A minibinder series against the PhiH1 repressor-like protein

The binder covered a patch of β-strands and neighbouring loops on the PhiH1 repressor-like protein from Halobacteria. All structures and binding effects described here came from prediction, and none from a laboratory measurement.

Target sequence: MRLSGDFMVICDERILEYLSENETGTPKQMEDSGLVRFSRSYITQRAKVLLNHGMLRHLGNGVYTLSEEGQQYLDGELDAATLEPKEE

Starting binder, 91 residues: SPNMSPEQKKLVVKLVEELLASAKKKGMSADEIFAGMDEVMAIMEKNGVKVEQLADIKANMKEQNSTASMVMEVLESLVETLEEEIEEAEN

This is the structural model for those sequences.
Amino acid sequence: MRLSGDFMVICDERILEYLSENETGTPKQMEDSGLVRFSRSYITQRAKVLLNHGMLRHLGNGVYTLSEEGQQYLDGELDAATLEPKEE
Amino acid sequence: SPNMSPEQKKLVVKLVEELLASAKKKGMSADEIFAGMDEVMAIMEKNGVKVEQLADIKANMKEQNSTASMVMEVLESLVETLEEEIEEAEN
């Protein structure tokens, strides 16, 4: 059972699932796949939120992958409510 | 995006696509791909531009201990971005 945080919305689940199945992805690739059924700009916004909570890694040029925490969340091994957004 | 002319962007695209093709054919390691990126950057500096995007990609992907496959995905994404910028500039 996944333990979501208050910051999370349904698009976040679809992003994490996409990356679990495809290893890497850009918001464009996620949108084009038909698996993340939201606009590219909204996917971009949510990917940044997930990145700031430590659930994704940004590999460069808009390419994301799961962090260890992101994978643990999908596996039900992490309570996302314990994650804090990063300060820049 | 770096401040490159469309012709400079076309040269980067050509050189990176050649690197990607070689990487796939030879099964290059991440370190071998990084060396190829250094060669692309050196060629571009001789042509009057420092491609900071390639330097940034290399540094980040080394820091993250990324696989050769991940490096190639990021380089392919860079090529797509540059091609879109070339098309916009020429239309």

From the binder's helix 3, N60 hydrogen-bonded to the backbone of target H58 and L59, M61 rested on L59, and Q64 engaged R57 and the H58 backbone. From helix 4, M70 lay against target E23, T24 and L59, V74 covered L59, G60 and V63, and S77 and T81 hydrogen-bonded to N61. Every mutation was in the binder, and each mutant was made from and compared with the baseline, the best design up to that point.

1. The M70T+L78Y mutant was predicted to lose much of its affinity. In helix 4, M70 had spanned target E23, T24 and L59, while L78 only grazed N61. The mutant could not be placed reliably. Threonine probably lacked methionine's reach, although the bulky tyrosine may have shared the blame.

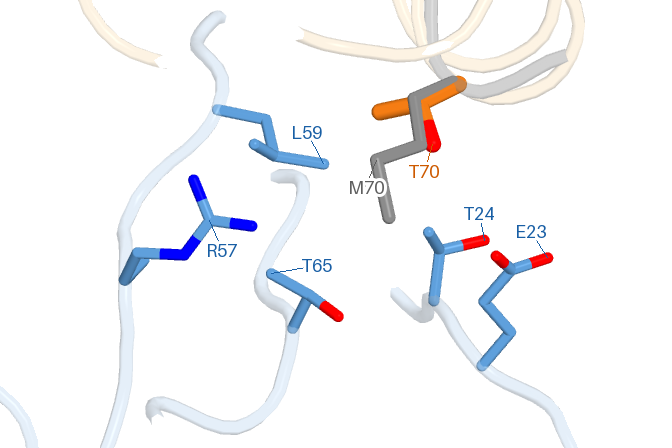
M70T overlaid on the baseline pose near target E23, T24 and L59, with the old side chain gray, the new one orange and target residues blue. Here and below, any dashes link polar atoms that lie close in one sampled model; the text goes by what most predictions agree on, which may be fewer bonds.

2. For N60Q+S77D, computed binding was judged far worse. N60 had hydrogen-bonded to the target's strand backbone and S77 to its loop residue N61, but no dependable complex now emerged. Either a longer amide or a new charge could have upset those bonds.

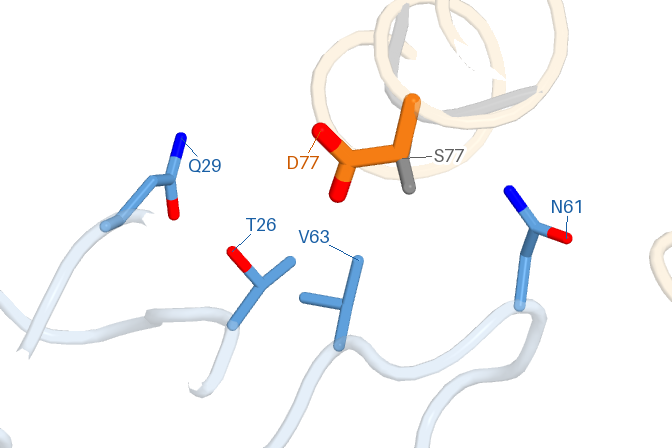
S77D overlaid on the baseline pose near target T26, Q29, N61 and V63.

3. Within helix 3, M61R sharply decreased predicted affinity. The methionine had leaned on target L59, and the mutant's placement was uncertain. A charged guanidinium was presumably a poor partner for that leucine.

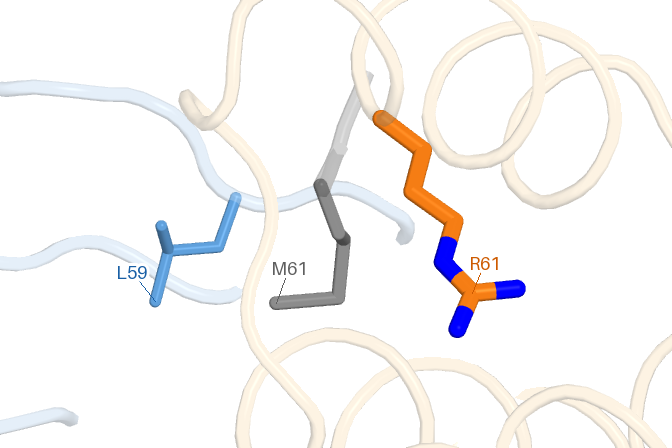
M61R overlaid on the baseline pose beside target L59.

4. Taken on its own, E18D appeared neutral for modelled binding and was not kept. Neither acid made a lasting target contact from this site in helix 1.

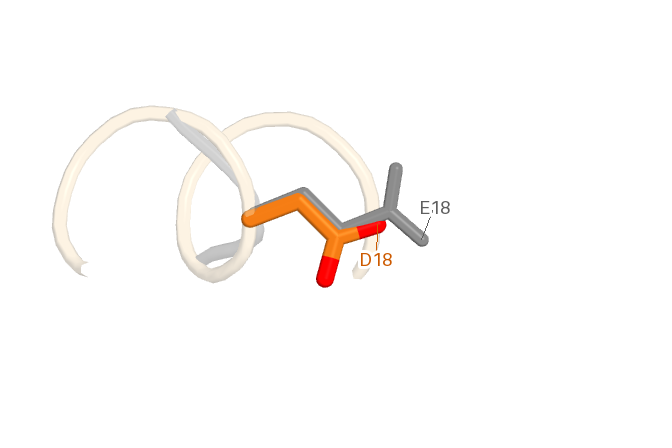
E18D, with no target residue close enough to draw.

5. Introduced together, E73F+L78N severely impaired predicted binding. Both helix 4 residues had been marginal contacts, E73 brushing target T24, Q29 and V63, and L78 brushing N61. Without a trustworthy pose, the contacts could not explain the loss or assign it to either mutation.

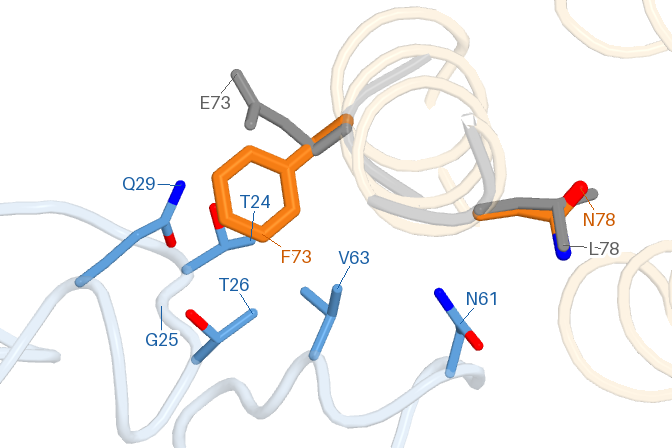
E73F+L78N overlaid on the baseline pose near target T24, Q29, N61 and V63.

6. After S77H, the binder was expected to hold the target far more loosely. The serine had hydrogen-bonded to both the backbone and side chain of target N61. The mutant found no convincing orientation, perhaps because an imidazole could not fit where the hydroxyl had.

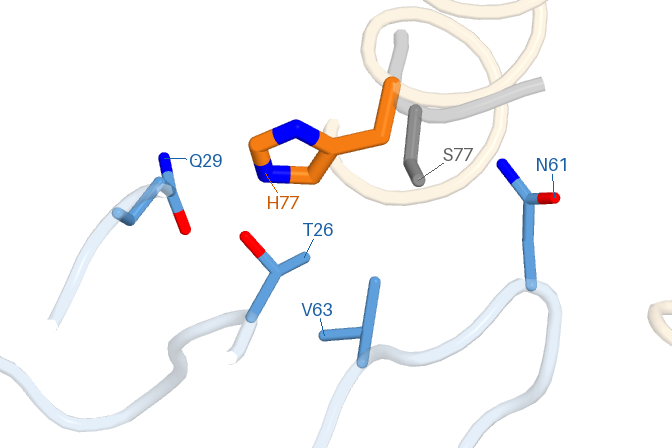
S77H near target T26, Q29, N61 and V63.

7. The E73L mutant was predicted to lose affinity. The glutamate had only skimmed target T24, Q29 and V63, yet leucine left the docking uncertain. Removing the charge while keeping similar bulk apparently did not suit this spot.

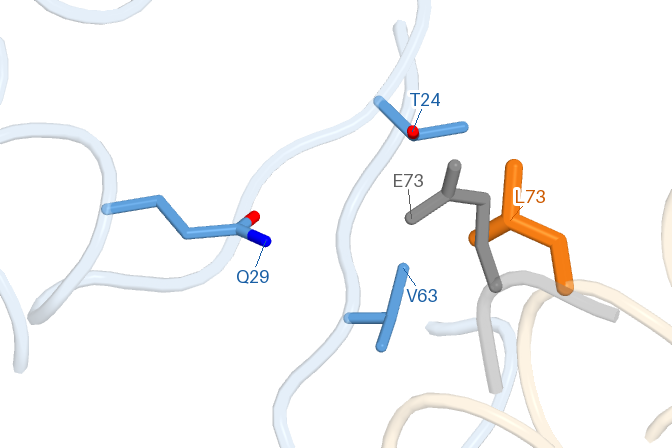
E73L near target T24, Q29 and V63.

8. Computed binding for S69D+E73W was judged worse than the baseline's. S69 had no stable target partner, E73 had only glancing ones, and the mutant gave no reliable pose. Tryptophan may have crowded target T24, or aspartate may have repelled the nearby E23.

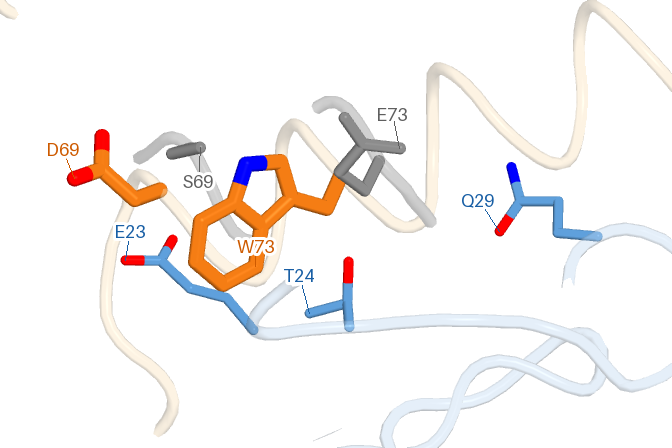
S69D+E73W near target E23, T24 and Q29.

9. Within helix 4, E73A+S77N left predicted affinity about unchanged, so the baseline stood. A73 settled on target T24, while N77 touched V63 and kept only the hydrogen bond to the N61 backbone from the serine's network. The mutations could have been individually neutral or could have cancelled out.

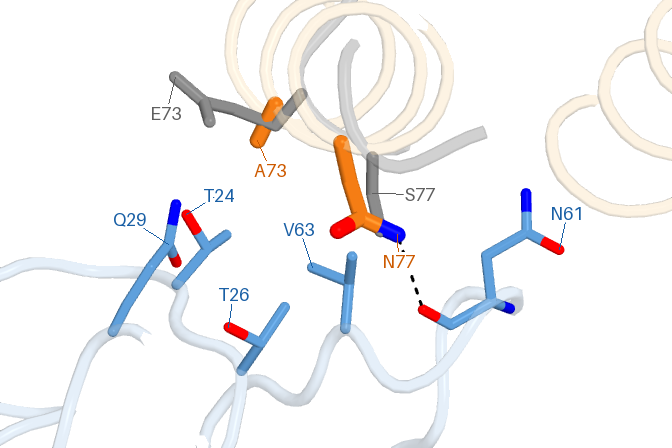
E73A+S77N near target T24, N61 and V63.

10. Taken alone, E73A appeared to favor modelled binding and became the baseline. Alanine sat against target T24, binder S69 gained a hydrogen bond to E23, and M70 traded E23 for T65. N60 lost its bond to target H58, and Q64 its packing against R57. The small methyl probably let helix 4 seat better, and the comparison implied that S77N had offset this benefit.

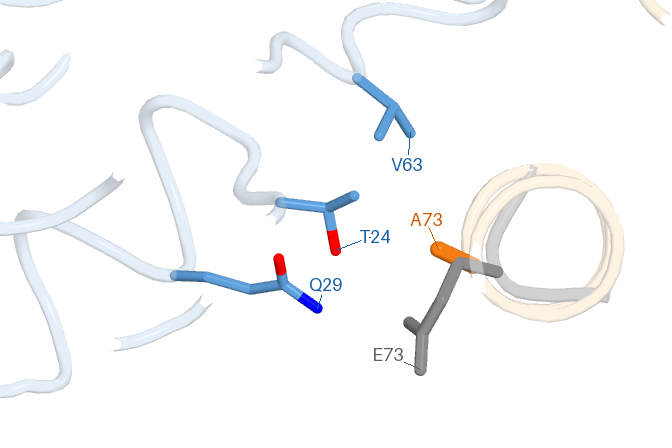
E73A near target T24, Q29 and V63.

11. Introduced into this baseline, S66A improved predicted binding and was carried forward. The loop serine had lightly touched target R57 and L59, whereas alanine made no persistent contact, so the interface offered no clear explanation.

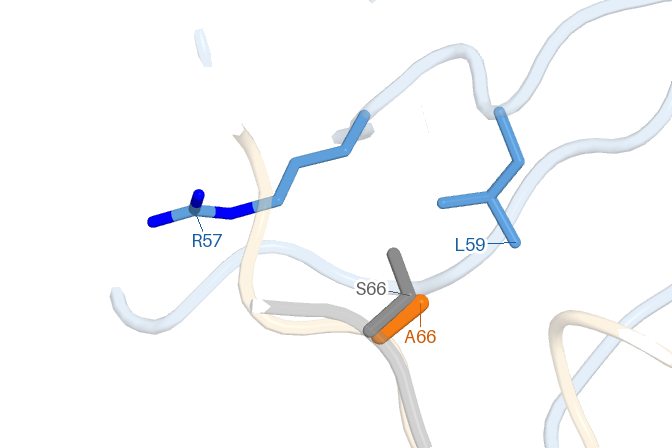
S66A near target R57 and L59.

12. After Q64W, the binder was expected to grip the target much more weakly. Glutamine's hydrogen bond to the target H58 backbone gave way to tryptophan lying against L59. Nonpolar contact was apparently no substitute for an amide pairing with the strand.

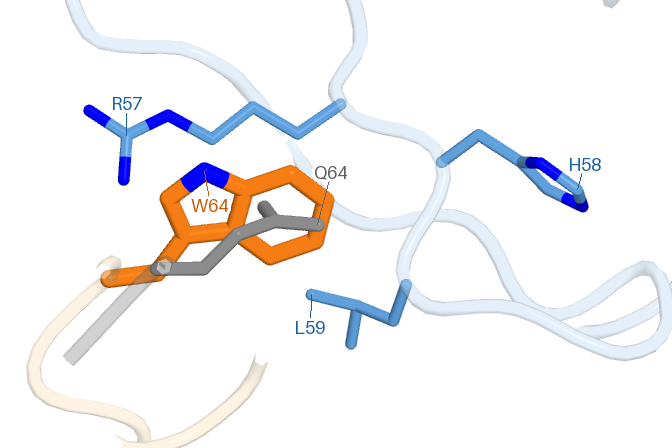
Q64W near target R57, H58 and L59.

13. The V74I mutant was predicted to lose affinity. Isoleucine kept valine's contacts with target L59 and V63 and added G60, but binder S77 lost its bond to the N61 backbone. The extra carbon may have wedged helix 4 away from that loop.

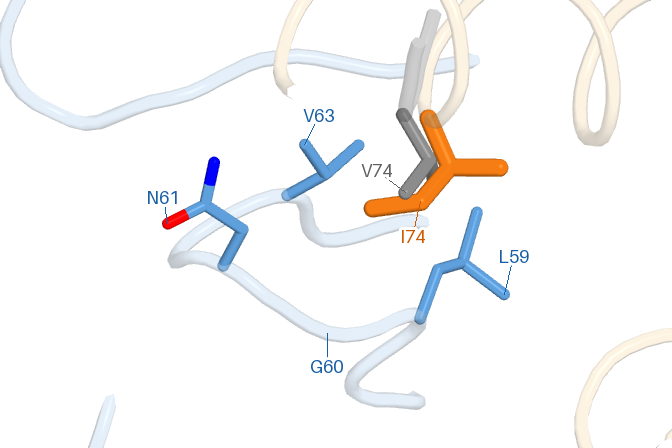
V74I near target L59, G60, N61 and V63.

14. For V74S, computed binding was judged far poorer. Valine had covered target L59 and V63, and with serine no credible complex formed. A small polar group probably could not shield these hydrophobic side chains.

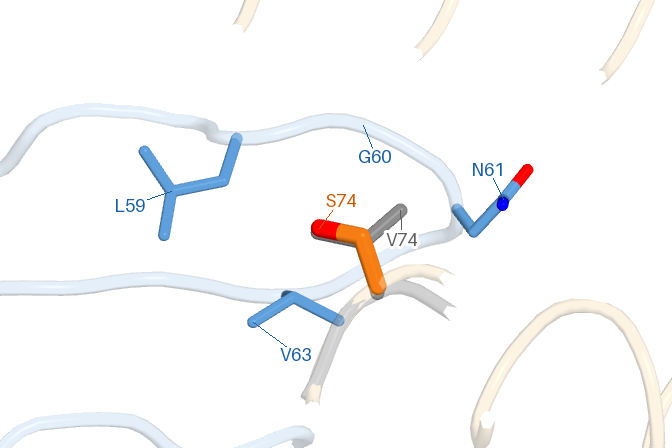
V74S near target L59, G60, N61 and V63.

15. Within helix 3, N60F decreased predicted affinity. The ring lay against target L59 in place of asparagine's hydrogen bond to its backbone, and binder Q64 lost its bond to H58. Again, the strand seemed to prefer polar partners.

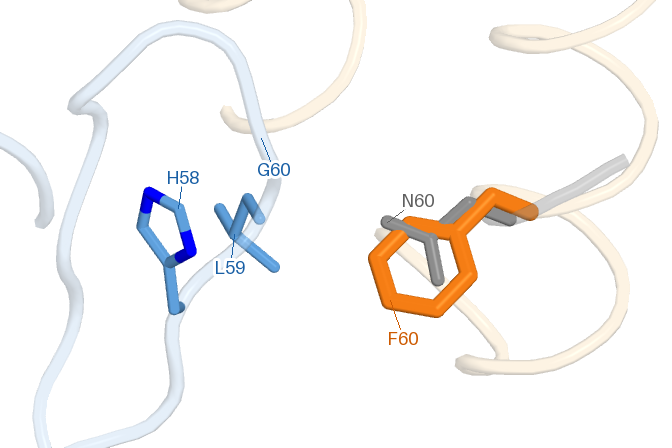
N60F near target H58, L59 and G60.

16. Taken as a pair, S69N+A73I appeared to disfavor modelled binding strongly. N69 lost serine's hydrogen bond to target E23, while I73 still met T24. New contacts from binder Q64 to R57 and from V74 to G60 did not compensate. The missing bond, the branched bulk at 73, or both could have been responsible.

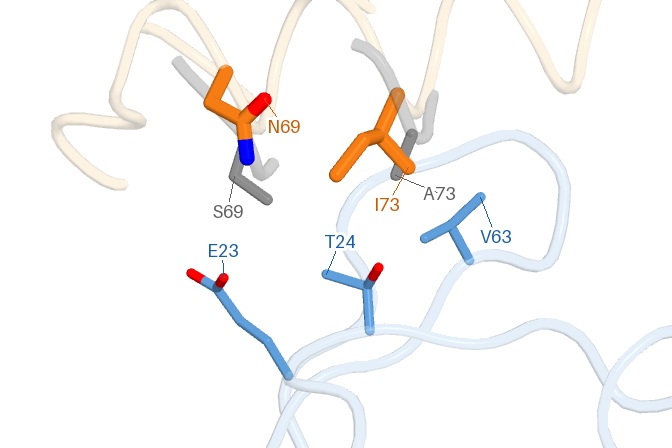
S69N+A73I near target E23, T24 and V63.

17. Introduced into helix 4, S77F greatly impaired predicted binding. Phenylalanine spread over target T26, N61 and V63, but the hydrogen bond to the N61 backbone disappeared, as did that from binder Q64 to H58. As with histidine, a ring was probably too large here.

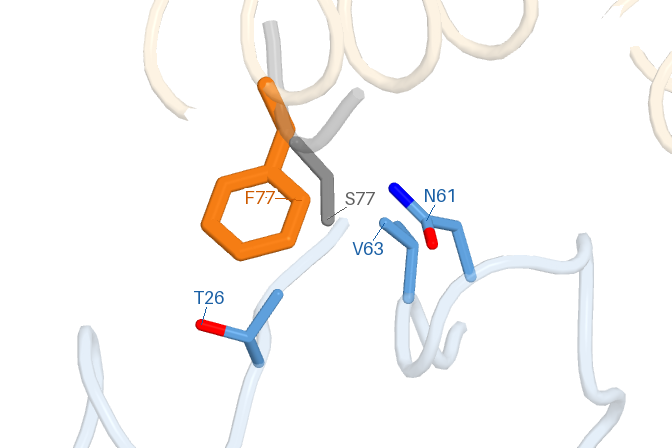
S77F near target T26, N61 and V63.

18. After K50P+L78I, the binder was expected to hold the target more tightly, and both mutations were kept. I78 packed against target N61, which leucine had only grazed, and binder Q64 regained its packing with R57. Loop position 50 made no stable target contact before or after. Proline may have stiffened that loop, but neither mutation was tested alone.

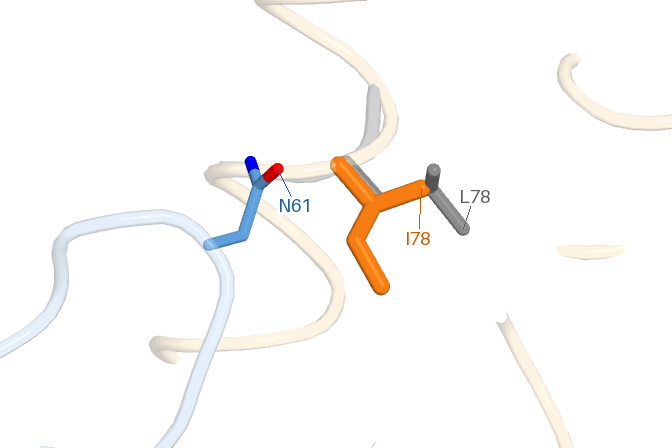
L78I beside target N61.

The best design overall carried K50P+S66A+E73A+L78I and was predicted to bind far better than the starting binder. Its confidently modelled interface also included a salt bridge from binder E80 to target K28.

Final sequence: SPNMSPEQKKLVVKLVEELLASAKKKGMSADEIFAGMDEVMAIMEKNGVPVEQLADIKANMKEQNATASMVMAVLESIVETLEEEIEEAEN

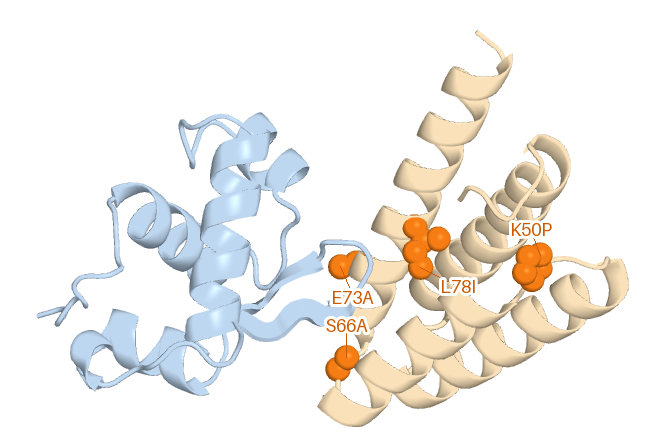
The final complex, with the target pale blue, the binder pale orange and side chains that differ from the start as orange spheres.

Overall, the predictions favored a binder that covered target L59 and V63 with closely fitted hydrophobic side chains and flanked them with hydrogen bonds. On the binder, that meant valine at 74, methionine at 61 and probably at 70, and the amides N60 and Q64 along the target's strand backbone. Helix 4 did best with small residues against the target's loops: A73 on T24, S77 on N61 and probably S69 on E23. Binder A66 and the P50 and I78 pair were also favored, for less certain reasons, while E80 and T81 made polar contacts but were never varied. The predictions argued against bulk at binder positions 73 and 77, a larger or polar residue at 74, a positive charge at 61, and aromatic rings that gained packing at the cost of hydrogen bonds to the target's backbone.